# Nanobody substitutions against a type I restriction specificity protein

Our target is a type I restriction modification DNA specificity domain protein from Bacillota.

Target sequence: MTLTWEQRKLGDCLTERVESMPEGELLSVTINNGIKKFSELGRHDNSNDDKSKYKKVCVGDIAYNSMRMWQGASGYSPYEGIVSPAYTVLSPNSGINSKCLAYQFKLPEMIHTFQINSQGITSDNWNLKYPALSEIEVFVSRNEHEQAQIAEYFEKLDNLITLHQRKLVVYVGGNIDVK

Starting nanobody, numbered sequentially along the chain: QVQLQESGGGLVQPGSSLRLSCAASGFTFSKYGMHWVRQAPGKGPEWVSIIIGTGIARNYATSVKGRFSISRDNPSKTLYLQMNSLRPEDSAVYYCARDSPDVPPDSWYEEYFEYRGQGTQVTVSS

In silico complex, binder last:
Amino acid sequence: MTLTWEQRKLGDCLTERVESMPEGELLSVTINNGIKKFSELGRHDNSNDDKSKYKKVCVGDIAYNSMRMWQGASGYSPYEGIVSPAYTVLSPNSGINSKCLAYQFKLPEMIHTFQINSQGITSDNWNLKYPALSEIEVFVSRNEHEQAQIAEYFEKLDNLITLHQRKLVVYVGGNIDVK
Amino acid sequence: QVQLQESGGGLVQPGSSLRLSCAASGFTFSKYGMHWVRQAPGKGPEWVSIIIGTGIARNYATSVKGRFSISRDNPSKTLYLQMNSLRPEDSAVYYCARDSPDVPPDSWYEEYFEYRGQGTQVTVSS
């Protein structure tokens, strides 16, 4: 099987979700671990008491921290929930596997592209709002089935890395004092 | 626990170069972005530079861009700041700081610098 790639604008792949939802599971976008439930992070909740402007996140969406996109602060959401208004939420358009795109956003070439597009406002403001994001081009497989195969490949690699990390932690906890 | 230790500061003349080091321990170094922050006497902290965990992307304050270079060596858990063409206004205590990668965007940015070292003094005098 030969994968086929075409260059497309992100705005043709993803649409910004702007719907407010004042109640739901509070989610956070982490650089290292994707989207997590905030309650599972063990952090003090400094979120706004008034959540009337909090944004809805659906299963399958991508969310990102608009000021830290070039730092890898994005992720595919396996949850329905809400995020603070400072996040940008992206729903996948027809024919797009968002899990595949979320992995692509972490690739070095994409990180450099996000950085270049984040510096256009001020020298100390690295914001990448949806209008600017929508103009960025990405290579995508022509059909959703191929995209799903790519996403499955990356997901298997992530599971192997996580399994090795868990084995190391169990080993350290049981037998060896590791610095 | 998380420990950061800066070194390499000193007294130099304007136009000189210095290389600062930051030794890190107590966390998986490669998973965290790192910052340099400086503080001159009687002034608040000034952000200087960031490098992401993999080292492939970095950014600088406008006051140092083109003169300073941030880098990291993940195997040795060491962060660096190469400072060229030093000016008297670069005099400060320089701190390395670990980025806080899961802080929500509507939180105050000070939490990005939750962990920082004791600092190393850089003095550029005429």

Every structure here is predicted, and every change in binding is computed rather than measured.

## Step 1: I52L + S100R

We begin with I52L + S100R, and computed binding goes down. In the starting binder, Ile52 of CDR2 rests against the target's Trp70 and Gln71, while Ser100 of CDR3 makes a backbone hydrogen bond to target Arg68. The variant cannot be placed reliably, so we cannot say which change is responsible.

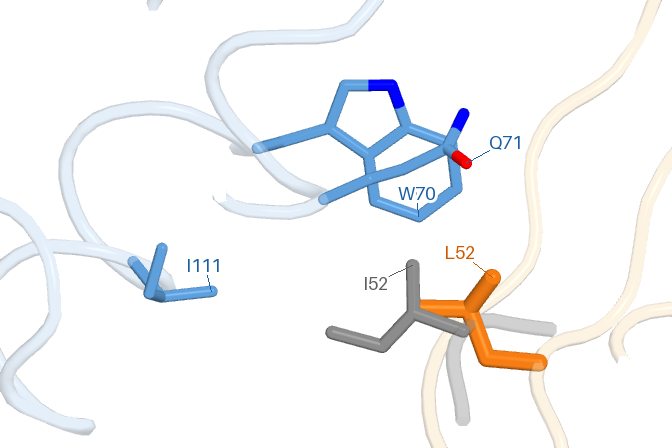
I52L near target Trp70, Gln71 and Ile111, with the old side chain gray, the new one orange and target residues blue. Here and below, any dashes link polar atoms that lie close in one sampled model; some don't hold up in repeat predictions, and the text doesn't count them.

## Step 2: D102S + P105L

D102S + P105L is expected to hurt badly. This pair removes two CDR3 features: the charge that pairs with target Arg43, and a proline ring lying against target Asn65, Ala86 and Tyr87. No dependable pose emerges, and we keep the starting sequence.

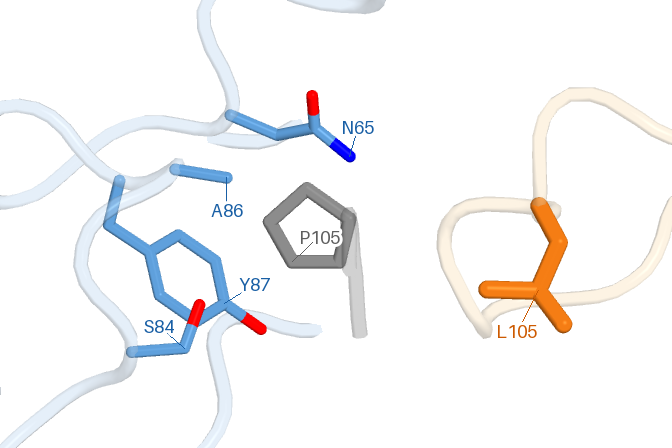
P105L, laid onto the earlier design's pose, near target Asn65, Ala86 and Tyr87.

## Step 3: R58M + Y109W

With R58M + Y109W, computed binding goes up. Binder position 58 bonds to target Gln115 through its backbone both before and after, and neither aromatic at 109 holds a steady target contact. Binder Asp102 newly touches target Leu41, but the contacts offer little explanation. This variant becomes the parent sequence, our basis for comparison.

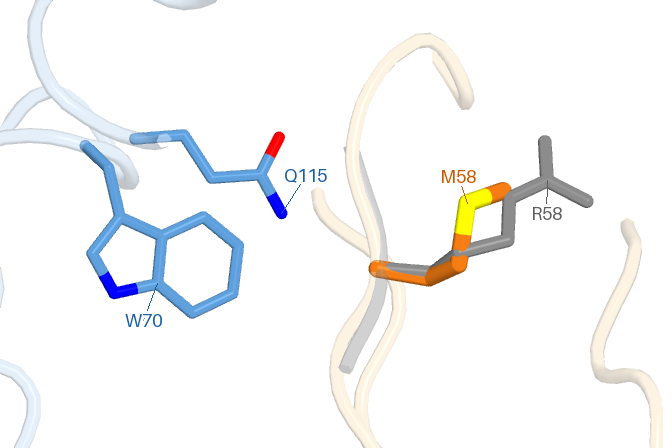
R58M beside target Trp70 and Gln115.

## Step 4: I50V + Y112R

I50V + Y112R sends computed binding sharply down. Binder Ile50 sits against target Trp70, and binder Tyr112 grazes target Arg68. Valine may leave a gap, and the new arginine may repel Arg68, but without a trustworthy pose both ideas are conjecture.

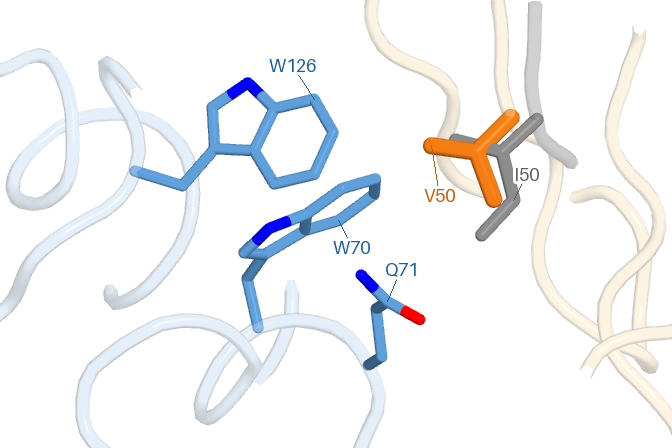
I50V near target Trp70, Gln71 and Trp126.

## Step 5: K31T + N59I

Next comes K31T + N59I, which is expected to hurt a great deal. In the parent sequence, Lys31 of CDR1 makes a backbone hydrogen bond to target Asn32, and Asn59 of CDR2 meets target Trp70 and Trp126. The variant's placement is uncertain, and this pair alone cannot separate the two effects.

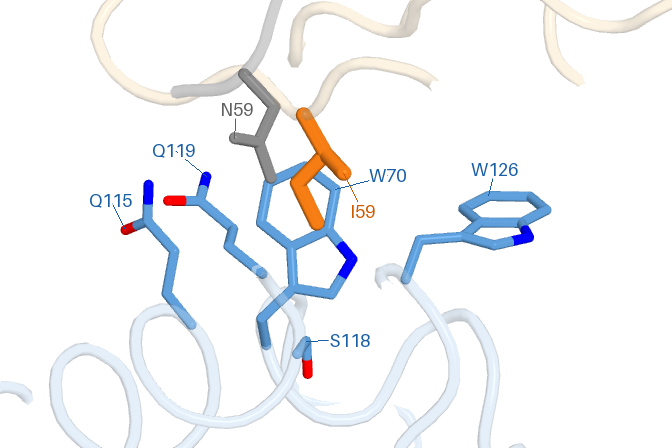
N59I near target Trp70, Gln119 and Trp126.

## Step 6: P101D

Now take P101D: computed binding goes up by a large margin. The CDR3 proline touched target Ile31 and shared a backbone-to-backbone hydrogen bond with it. Aspartate keeps that bond and adds hydrogen bonds to the target's Asn32, including its backbone, and Asn33. A carboxylate probably suits this loop because its amides offer hydrogen bond donors.

Nearby, binder Asp102 gains a salt bridge to target Arg43, while binder Ser100 loses its bond to target Arg68. We carry P101D forward.

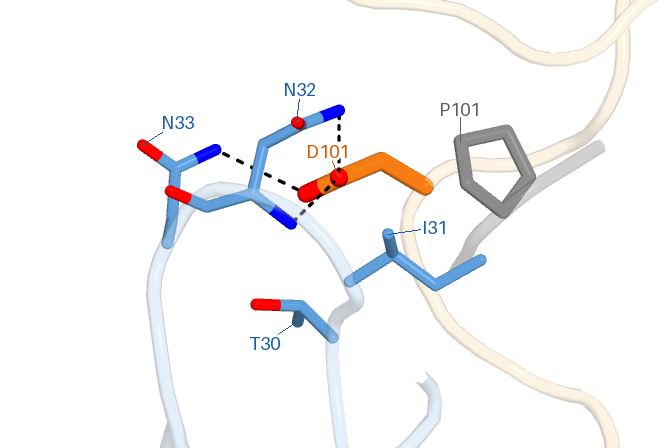
P101D beside target Thr30, Ile31, Asn32 and Asn33.

## Step 7: M58K + D101M

Computed binding goes down with M58K + D101M. Lysine preserves the backbone bond to target Gln115. Methionine at 101 touches target Ile31 but gives up the hydrogen bonds to that loop, and binder Asp102 loses its salt bridge. These polar losses are the likelier cause.

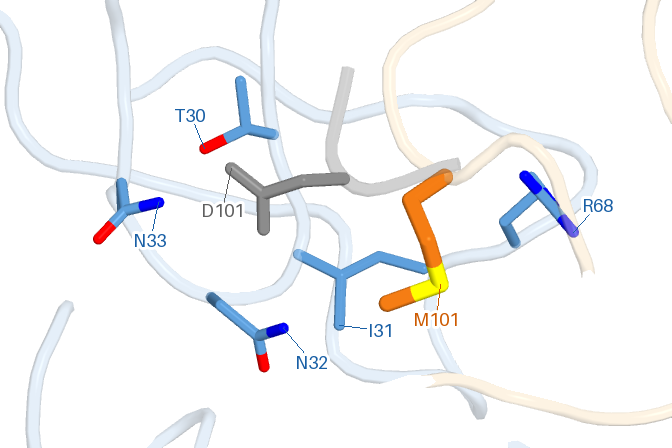
D101M near target Ile31, Asn32, Asn33 and Arg68.

## Step 8: A57K + Y112K

A57K + Y112K is expected to hurt severely. Lys57 keeps alanine's contact with target Trp70 and reaches target His112 and Gln115, but its binder neighbor Ile56 leaves the target's Pro108 and Ile111. Binder Lys112, meanwhile, lacks the tyrosine's hydrogen bond to target Arg68. The new contacts apparently cannot make up for those disturbed.

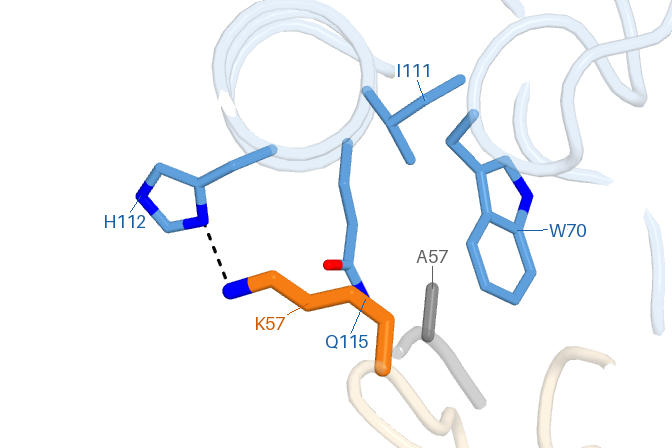
A57K near target Trp70, Ile111, His112 and Gln115.

## Step 9: I50M + N59I

For I50M + N59I, computed binding goes down. Binder Met50 retains target Trp70 and Gln71 but loses Trp126, while Ile59 touches both tryptophans as asparagine did. The contacts change little, so the cost may lie in side-chain shape or the lost amide.

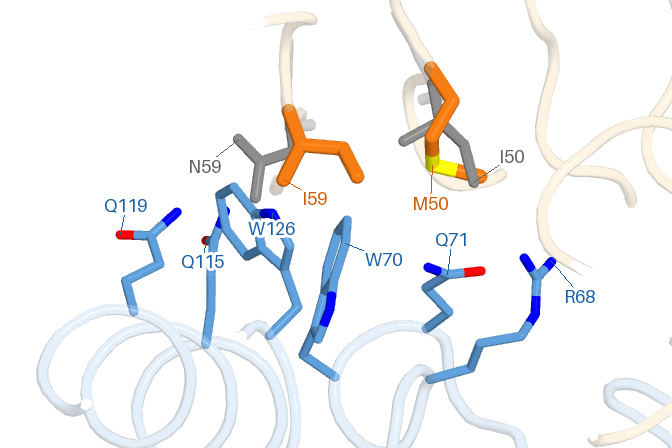
I50M + N59I near target Trp70, Gln71 and Trp126.

## Step 10: Y32H + V103W

Y32H + V103W leaves computed binding about level. Histidine drops a marginal CDR1 contact with target Asn32. In CDR3, tryptophan trades valine's packing against target Arg68 for a glancing touch on target Tyr87. The extra bulk brings no evident benefit, and the parent sequence stays.

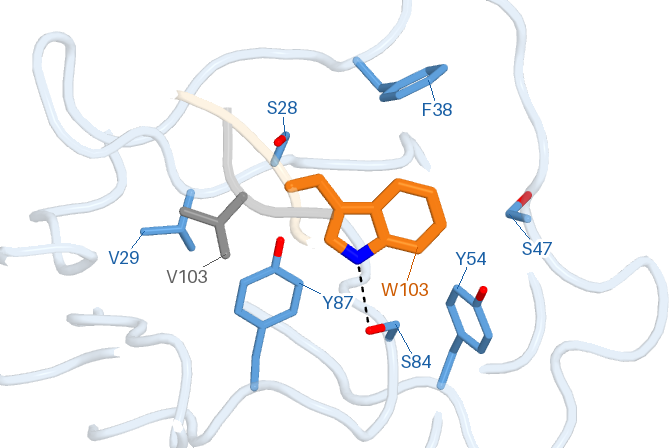
V103W near target Val29, Tyr54, Ser84 and Tyr87.

## Step 11: M58A + V103P

M58A + V103P is expected to help. Alanine maintains the backbone bond to target Gln115. Proline keeps valine's contact with target Arg68 and adds target Ile31, while binder Trp108 gains a backbone bond to Arg68 and contact with target Gln71. Proline may steady CDR3 in a useful shape, although neither substitution is tested alone. Both join the parent sequence.

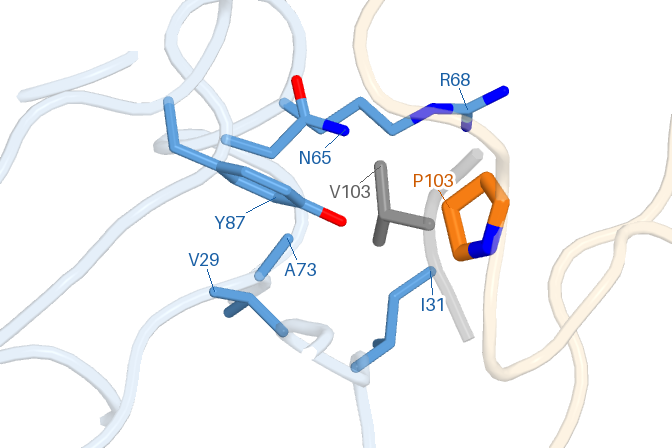
V103P near target Ile31, Asn65, Arg68 and Tyr87.

## Step 12: I50T + N59Y

With I50T + N59Y, computed binding goes down steeply. Both original CDR2 residues lean on target Trp70, and the variant has no convincing pose. Threonine may offer too little nonpolar surface, or tyrosine may crowd the target's tryptophans.

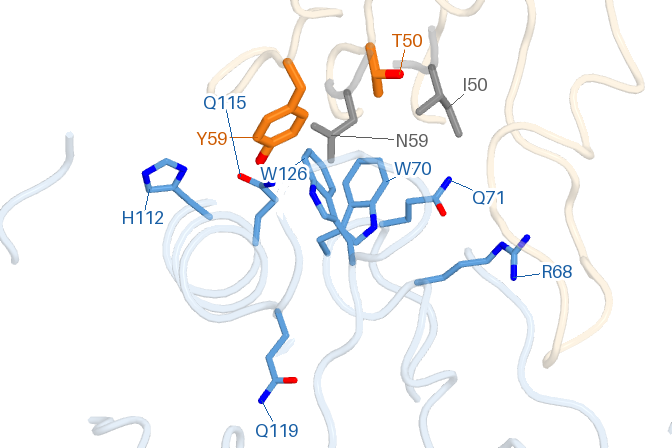
I50T + N59Y near target Trp70, Gln119 and Trp126.

## Step 13: D99T + D101G

D99T + D101G takes computed binding far down. Two binder carboxylates disappear: Asp99, which pairs with target Arg68, and Asp101, which bonds to target Asn32 and Asn33. Glycine may also loosen CDR3, though we have no reliable structure to check.

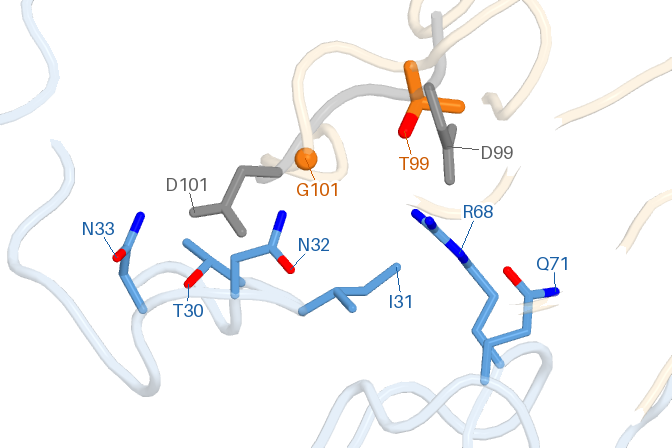
D99T + D101G near target Asn32, Asn33 and Arg68.

## Step 14: D102S + Y112W

D102S + Y112W is expected to make little difference. Binder Asp102 contacted target Ser28, Thr30 and Leu41 and formed a salt bridge with Arg43; serine simply hydrogen-bonds to Arg43. Binder Trp112 has no lasting target contact. We keep the parent sequence, but the salt bridge looks dispensable here, which casts suspicion on P105L in step 2.

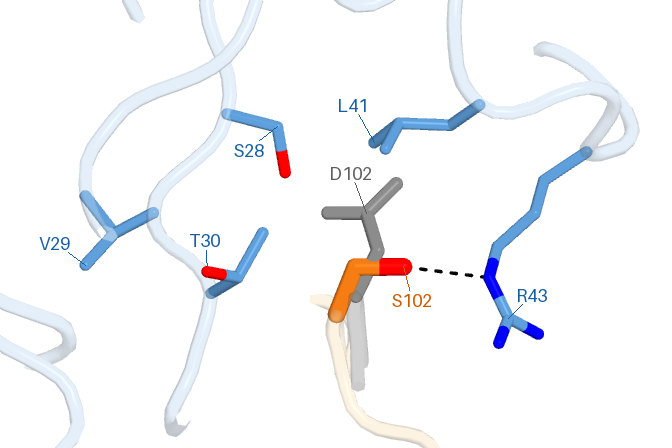
D102S near target Ser28, Thr30, Leu41 and Arg43.

## Step 15: N59L

On its own, N59L is expected to hurt. Leucine keeps the contacts with target Trp70 and Trp126 and adds Gln119, while binder Trp108 loses target Gln71. These shifts do not clearly explain the result. Still, every variant replacing Asn59 has fared worse, suggesting that a small amide suits this spot.

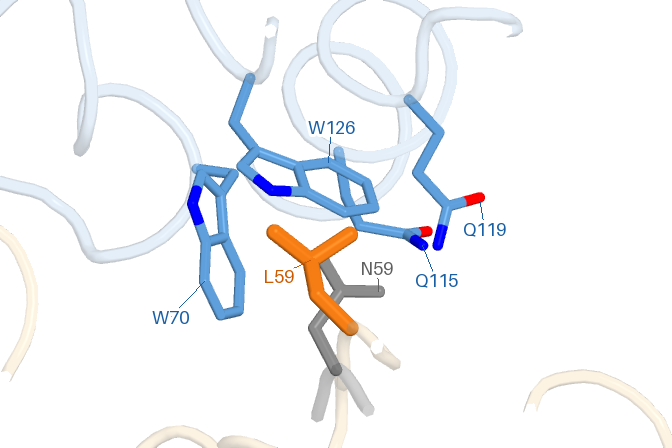
N59L near target Trp70, Gln119 and Trp126.

## Step 16: I52V + D101L

Computed binding goes down for I52V + D101L. Valine still meets target Trp70 and Gln71. Leucine retains the backbone bond to target Ile31 but loses the bonds to Asn32 and Asn33. As with methionine, a nonpolar side chain seems poorly matched to this polar loop.

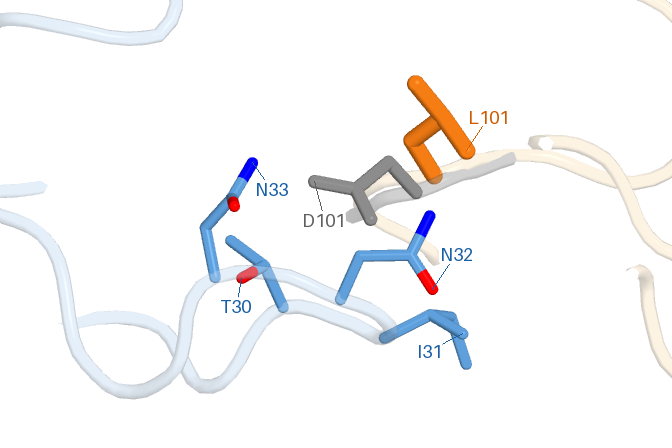
D101L beside target Ile31, Asn32 and Asn33.

## Step 17: K31T

With K31T alone, computed binding is essentially unchanged. The bond to target Asn32 uses the binder's backbone and survives the swap. That points toward N59I as the problem in step 5, although the parent sequence was different then. Lys31 stays.

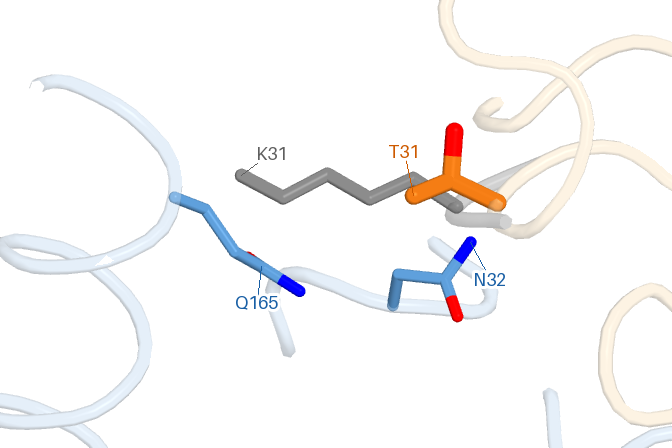
K31T near target Asn32 and Gln165.

## Step 18: P103D

P103D is expected to hurt. Aspartate gains a salt bridge to target Arg68 and a hydrogen bond to target Asn65. However, proline's contact with target Ile31 goes, and binder Pro105 comes away from target Ala86 and Tyr87. Loop shape and packing may matter more here than an added charge pair.

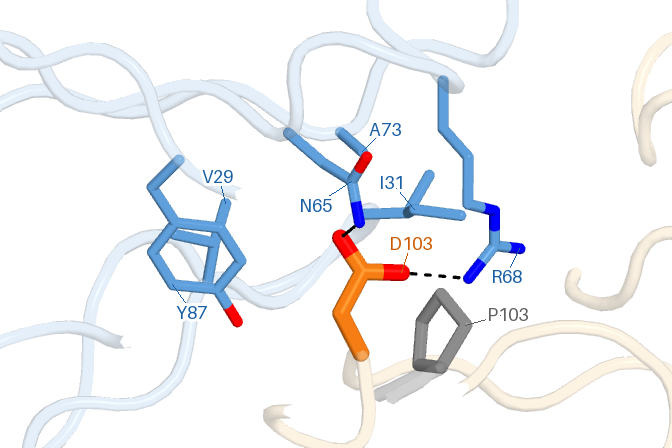
P103D near target Ile31, Asn65, Arg68 and Tyr87.

## What the predictions favor

The best design comes from step 11. It differs from the start by R58A + P101D + V103P + Y109W, and its computed binding is far stronger, with a confidently predicted interface.

Final sequence: QVQLQESGGGLVQPGSSLRLSCAASGFTFSKYGMHWVRQAPGKGPEWVSIIIGTGIAANYATSVKGRFSISRDNPSKTLYLQMNSLRPEDSAVYYCARDSDDPPPDSWWEEYFEYRGQGTQVTVSS

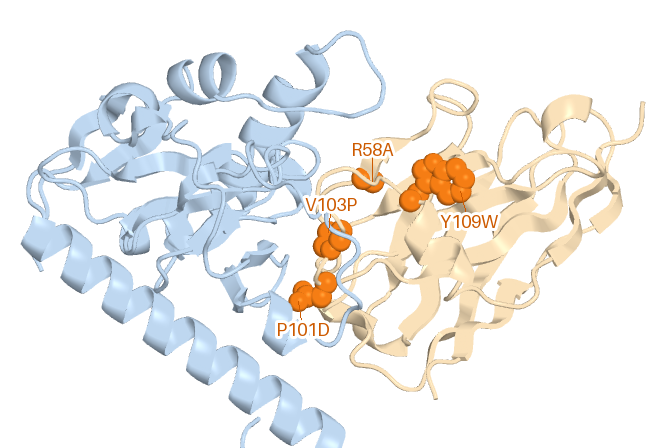
The final complex, with the target pale blue, the binder pale orange and side chains that differ from the start as orange spheres.

So what does this target want? In CDR3, the predictions favor aspartate at 101, facing target Asn32 and Asn33, which gives the clearest single gain. They also support Asp99 opposite target Arg68, and prolines at 103 and 105 for compact packing, though much of that evidence comes from paired substitutions.

Around target Trp70 and Trp126, they favor keeping the binder's Ile50, Ile52, small Ala57 and polar Asn59. Binder Trp47, Ile56 and Trp108 also supply nonpolar contacts, but are never varied. Positions 31 and 58 bond through the backbone and appear more permissive, and serine seems tolerated at 102.

The predictions argue against nonpolar residues at 101, hydrophobic or bulky replacements at 59, and aspartate at 103. Variants with a positive charge at 57, 100 or 112 also fare poorly, though always alongside another change. An added contact should be weighed against the packing it displaces.